Scientist: The surface this nanobody covers is a helical stretch of its target, together with neighbouring loops and a little of a strand. The target is peptide deformylase from Rhodobacterales.

Its sequence is: MSVLPILKWPDPRLTETCVPIDEVTDDIRTLAADMLETMYAAPGRGLAAPQVGAMVRMFVMDVGWKEGKSDPLICINPMLQEVGEDRVSNDEGCLSIPGVRASVNRPAQVQMVWSSLEGARYVQSFDGFAAACAQHELDHLDGIVTFDHLDAATRAALEADYEAQQ

The starting nanobody is: QWQLVESGGGLVQAGGSLRLSCTASGFDGIINFAGWYRQTAGNEREWVAFINRGGDTSYADSVKGRFTISRDNAKNTVYLQMNSLKPEDTAVYYCAAMALTISLRFHWGQGTPVTVSS

With each chain numbered sequentially, not by an antibody scheme, how do they meet?

Colleague: The binder's F33 in CDR1, F50 in CDR2 and F106 in CDR3 gather around target Y40. Its framework residues Y37, E44, W47 and W108 meet the target loop from W65 to K69. All structures and binding outcomes here are computer predictions, not measurements.

Scientist: Each variant is compared with the best design so far, the incumbent. What does R53→S in CDR2 do? The arginine only grazes target E37.

Colleague: Predicted binding is stronger, and this variant becomes the incumbent. The serine also just grazes E37, while binder E44 stops packing against target K69. These contacts do not explain the gain.

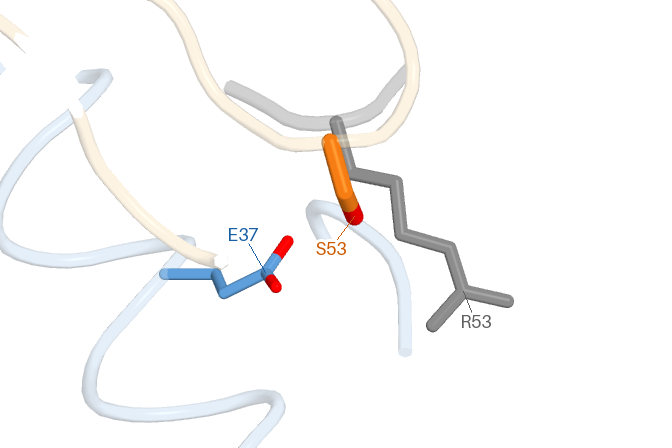
R53→S beside target E37, with the old side chain gray, the new one orange and the target blue. Only one of the repeated predictions is pictured each time, with dashes for its possible hydrogen bonds; the text goes by what most predictions agree on, which may be fewer bonds.

Scientist: What about N52→S with T101→E? In CDR2, N52 hydrogen-bonds to target E37, while T101 in CDR3 has no stable contact.

Colleague: The predicted gain is large, and both changes are carried forward. S52 rests against E37, and binder S53 now hydrogen-bonds to that glutamate, including through backbone. E101 finds no lasting partner. A smaller residue at 52 may let CDR2 settle against the helix, but neither change can take the credit alone.

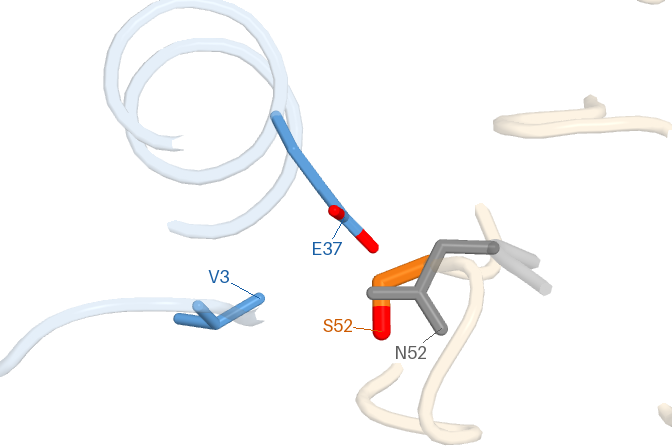
N52→S with target V3 and E37.

Scientist: Suppose N32→Q accompanies R105→L. N32 in CDR1 brushes target M1 and E37, and R105 in CDR3 forms a salt bridge with target D71.

Colleague: That variant is predicted to bind far more weakly, so the incumbent stays. Q32 keeps only a faint contact with E37, and L105 has no consistent contact. The longer amide might fit poorly, or leucine might be ill suited to its surroundings; the pair cannot tell us which.

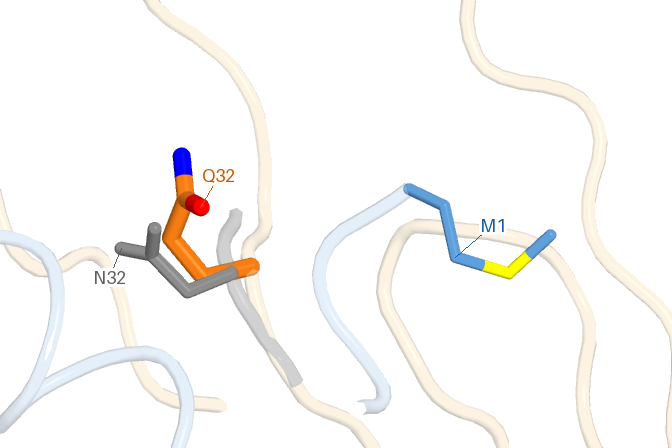
N32→Q with target M1.

Scientist: And R105→Q by itself, replacing the arginine that pairs with target D71?

Colleague: Predicted binding is about the same, and the incumbent keeps its arginine. Glutamine merely skims target S70, D71 and P72, so the salt bridge seems dispensable. That casts suspicion on N32→Q in the previous pair, though it does not clear leucine at 105.

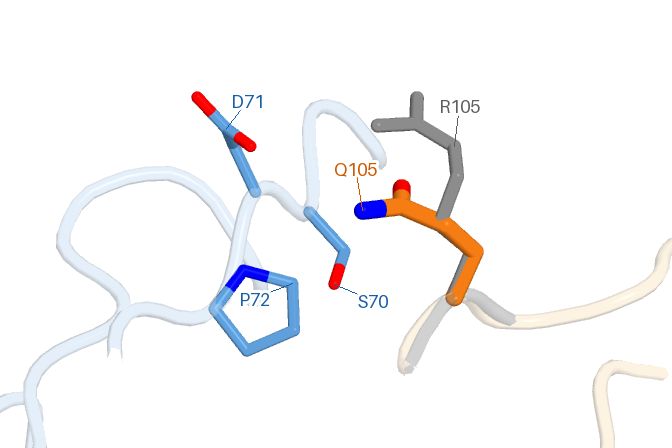
R105→Q with target S70, D71 and P72.

Scientist: How does F50→L fare with F106→Q? F50 lies against target Y40 and A41, and F106 against target Y40 and S70.

Colleague: The modelled interface deteriorates sharply, and the pair is dropped. No reliable binding pose emerges, so I cannot describe new contacts. Removing both rings plausibly takes away too much of the packing around Y40, but their separate contributions are unresolved here.

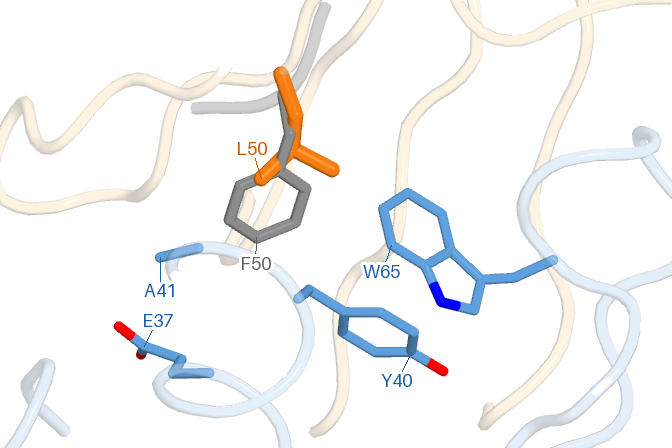
F50→L with target E37, Y40, A41 and W65.

Scientist: Take S53→G. The serine hydrogen-bonds to target E37 through both side chain and backbone.

Colleague: It is predicted to be tolerated, with no clear advantage, so serine remains. Glycine preserves the backbone bond and gives up the other, which suggests that the hydroxyl adds little.

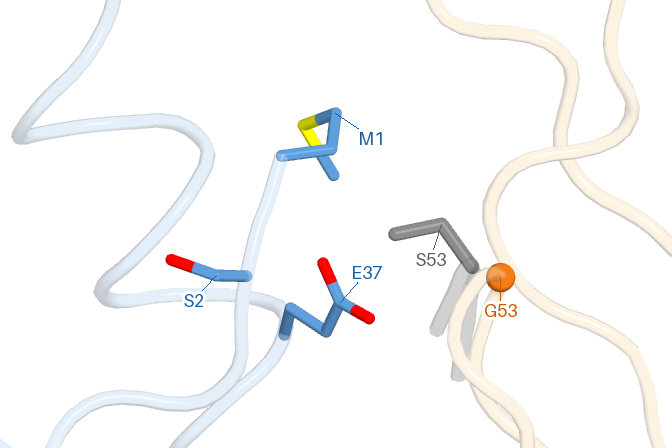
S53→G with target M1, S2 and E37.

Scientist: What happens with S58→G and L104→N? S58 in CDR2 hydrogen-bonds to the backbone of target A41, and L104 in CDR3 leans on target I74.

Colleague: There is a large predicted loss, and neither change is kept. G58 hardly reaches A41, while N104 sits against target P72 instead of I74. Losing the hydrogen bond could be costly, as could replacing a hydrophobic contact with a polar side chain.

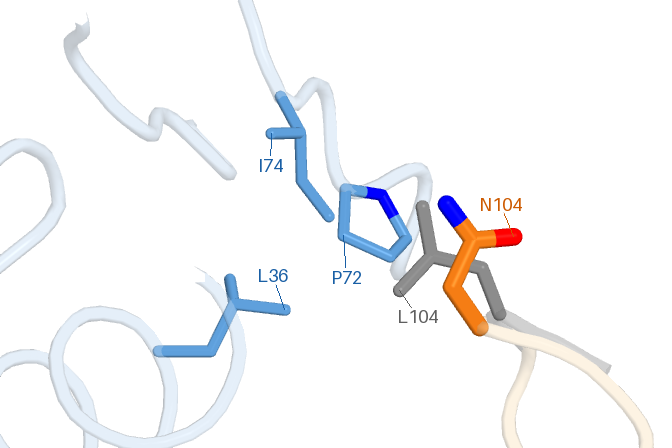
L104→N with target L36, P72 and I74.

Scientist: Consider F33→I. In the incumbent, this CDR1 ring contacts L36, E37 and Y40 on the target helix.

Colleague: The modelled interface improves, making this the new incumbent. I33 packs only against Y40, but binder N32 now lies against E37 and hydrogen-bonds to it. Binder F50 trades target A41 for W65, and binder S52 loses its packing on E37. My inference is that the smaller, branched side chain lets its neighbours fit better, even though it touches less of the target itself.

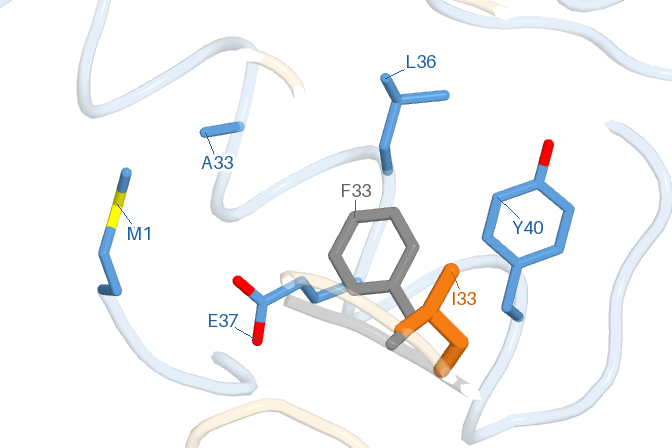
F33→I with target M1, A33, L36, E37 and Y40.

Scientist: On that background, what does S53→Y do? The serine still hydrogen-bonds to target E37.

Colleague: Predicted binding hardly moves, and the incumbent stands. Tyrosine makes only glancing contact with target M1 and E37, and binder L104 loses a contact with target P72. Even the backbone bond at 53 appears expendable, perhaps because water can satisfy the same groups.

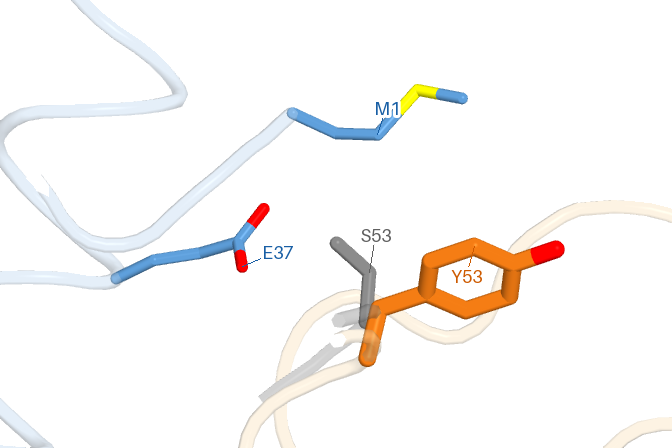
S53→Y with target M1 and E37.

Scientist: And S53→R together with D56→P, both in CDR2? S53 has its bonds to target E37, and D56 rests on target V3.

Colleague: The prediction is essentially level, so neither is adopted. R53 packs against target S2 and E37 and forms salt bridges with target D34 and E37. P56 still rests on V3, and binder G54 gains a backbone hydrogen bond to S2. The added polar contacts may only repay the cost of shedding water and immobilising arginine, or the two changes may offset each other.

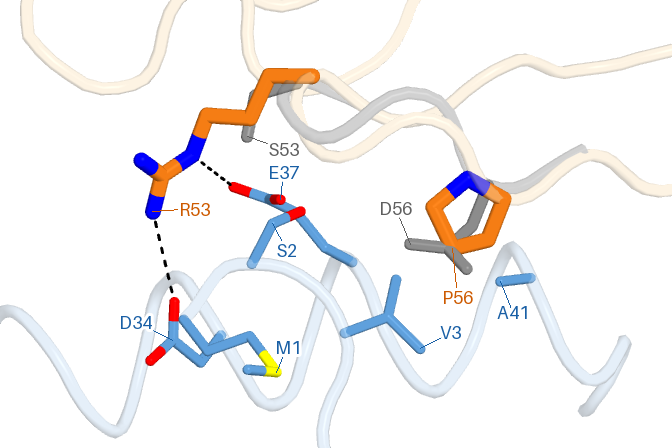
S53→R and D56→P with target M1, S2, V3, D34, E37 and A41.

Scientist: What of N32→D with F106→L? N32 touches and hydrogen-bonds to target E37, while F106 contacts target Y40 and S70.

Colleague: Predicted binding is much weaker, and the incumbent is retained. D32 puts a negative charge close to E37, and L106 reaches S70 but not Y40. Binder Y37 also loses its packing on target W65, as does binder L100 on target L36. Charge repulsion and lost aromatic packing are both plausible causes.

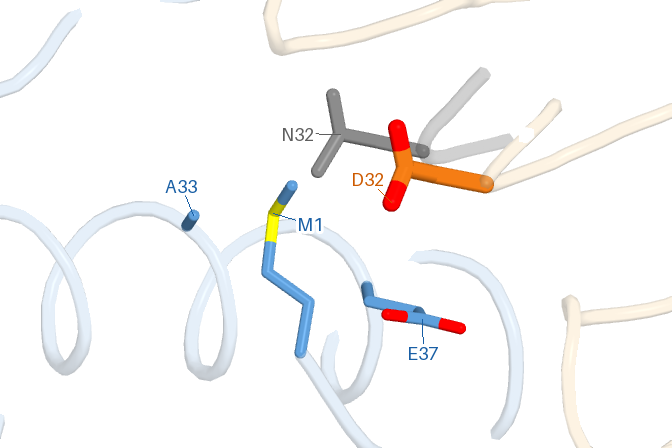
N32→D with target M1, A33 and E37.

Scientist: How about F50→I alone? The ring now sits against target Y40 and W65.

Colleague: The modelled interface is about as good as before, and F50 stays. Isoleucine reaches both of those aromatics, although binder S58 loses its hydrogen bond to the Y40 backbone. Position 50 seems to need hydrophobic bulk more than a ring as such.

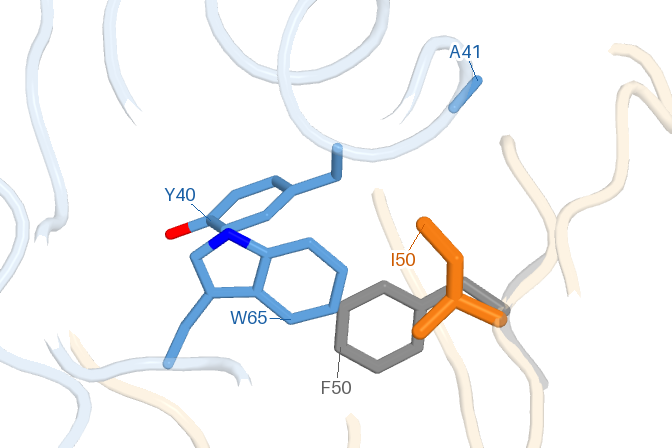
F50→I with target Y40, A41 and W65.

Scientist: Suppose N32→D comes with S58→R. N32 bonds to target E37, while S58 bonds to the backbone of target Y40 and nestles against A41.

Colleague: The combination is predicted to be severely damaging and is set aside. The binder cannot be placed with confidence, so there are no contacts to interpret. Repulsion from E37 and crowding by the long arginine are reasonable guesses.

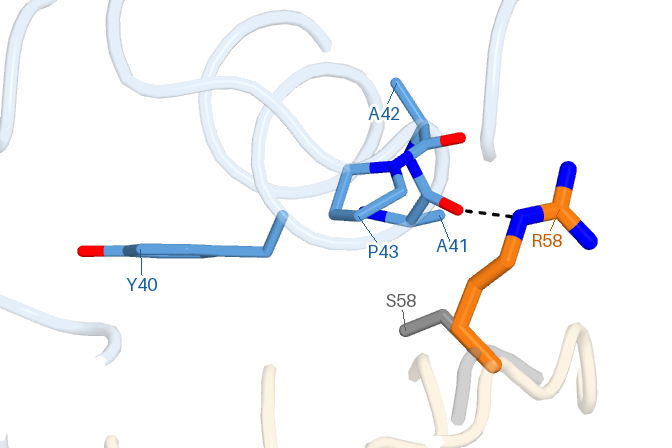
S58→R with target Y40, A41, A42 and P43.

Scientist: What does F106→P do, replacing the ring that meets target Y40 and S70?

Colleague: This variant is predicted to bind more weakly, so phenylalanine remains. Proline only brushes S70. Binder N32 loses its hold on target E37, binder F50 shifts from target W65 to A41, and binder W108 picks up target G68. The ring probably helps seat the wider interface, although proline's constraint on the CDR3 backbone could also matter.

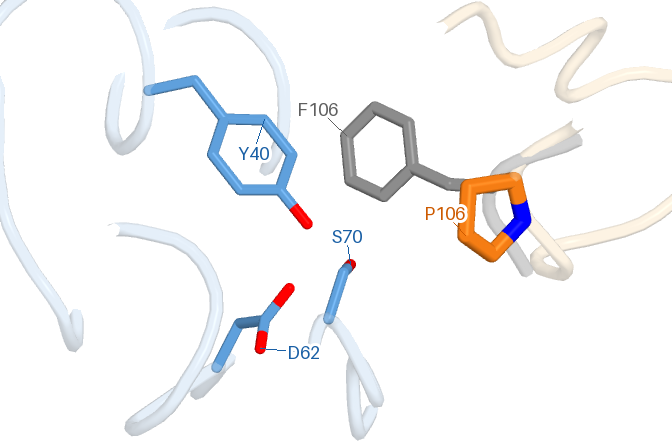
F106→P with target Y40, D62 and S70.

Scientist: And I33→L with S53→G? I33 lies against target Y40, and S53 hydrogen-bonds to target E37.

Colleague: Together they give a predicted loss, and the incumbent holds. L33 still meets Y40, but G53 scarcely touches E37. Binder S52 regains packing on E37, while binder N32 loses its contacts there and binder S58 its bond to the Y40 backbone. Glycine is tolerated in the earlier background, so I suspect leucine's different branching, though this variant does not isolate it.

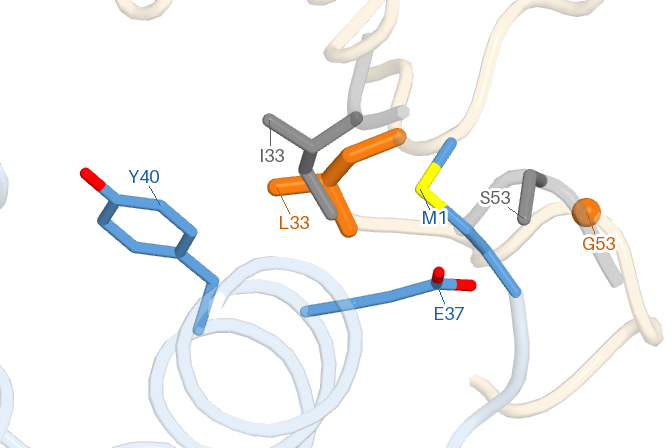
S53→G and I33→L with target M1, E37 and Y40.

Scientist: How does S58→D fare? The serine touches target A41 and bonds to the backbone of target Y40.

Colleague: The modelled interface deteriorates greatly, and the change is rejected. Aspartate lies against target P43 instead. Binder D56 loses target V3, and binder L104 loses target P72. A small neutral hydroxyl probably suits this spot, since it can donate a hydrogen bond to a backbone carbonyl and a charged carboxylate cannot.

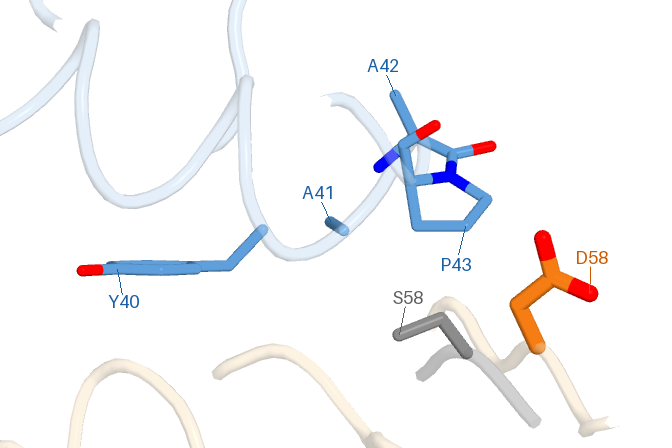
S58→D with target Y40, A41, A42 and P43.

Scientist: What about N32→A, replacing the amide that packs against target E37 and hydrogen-bonds to it?

Colleague: Predicted binding is far weaker, so asparagine stays. Alanine contacts target Y40 instead, and binder S58 loses both its bond to the Y40 backbone and its packing on target A41. This single change shows that position 32 matters in the model, probably because the amide's bond to E37 helps align the binder along the helix.

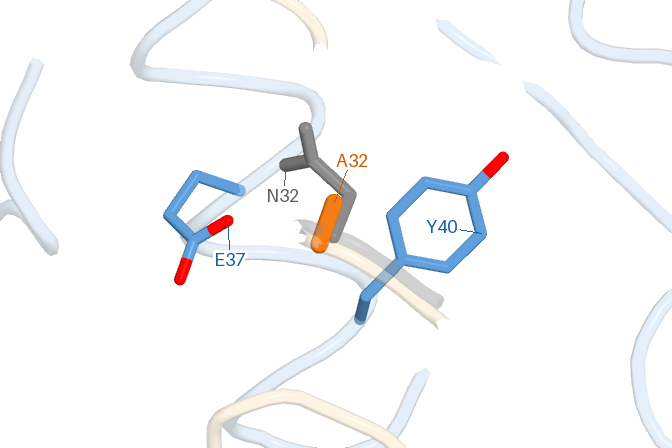
N32→A with target E37 and Y40, the old binder superimposed on the new pose.

Scientist: Which design comes out best overall?

Colleague: The one carrying F33→I, N52→S, R53→S and T101→E. It is predicted to bind far more tightly than the start, and its interface is modelled with confidence.

Its sequence is: QWQLVESGGGLVQAGGSLRLSCTASGFDGIINIAGWYRQTAGNEREWVAFISSGGDTSYADSVKGRFTISRDNAKNTVYLQMNSLKPEDTAVYYCAAMALEISLRFHWGQGTPVTVSS

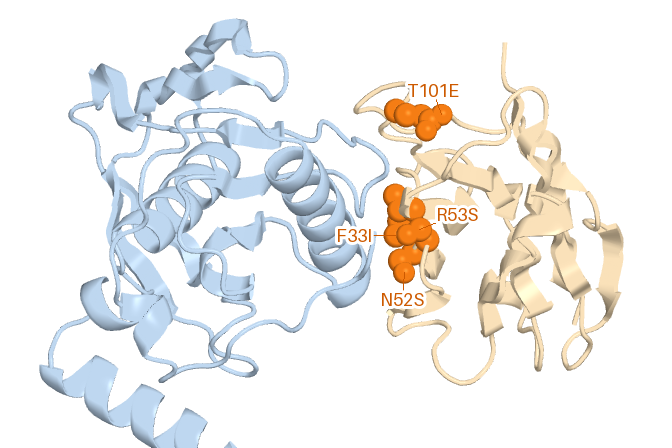
The whole final complex, with the target pale blue, the binder pale orange and side chains that differ from the start as orange spheres.

Scientist: So what does this target want from a binder?

Colleague: The predictions favor hydrophobic packing around target Y40, supplied by binder I33, F50, M98 and F106. Isoleucine is preferred to phenylalanine at 33, either serves at 50, and every variant lacking the ring at 106 fares worse. Beside that cluster they favor small, neutral hydrogen-bonding side chains: asparagine at 32 for target E37, and serine at 58 for the target backbone. Binder S52 and E101 are supported only as a pair.

The binder's L100 and L104 add packing against the target's A33, L36, P72 and I74, and its framework Y37, E44 and W47 hold the target's W65 to K69 loop, though no variant isolates their worth. Binder position 105 accepts glutamine, and 53 accepts varied side chains once S52 and E101 are present, so salt bridges at those positions show no clear predicted benefit.

The predictions argue against aspartate at 58, alanine at 32 and proline at 106. Less directly, from paired changes, they also argue against a negative charge at 32, next to target E37.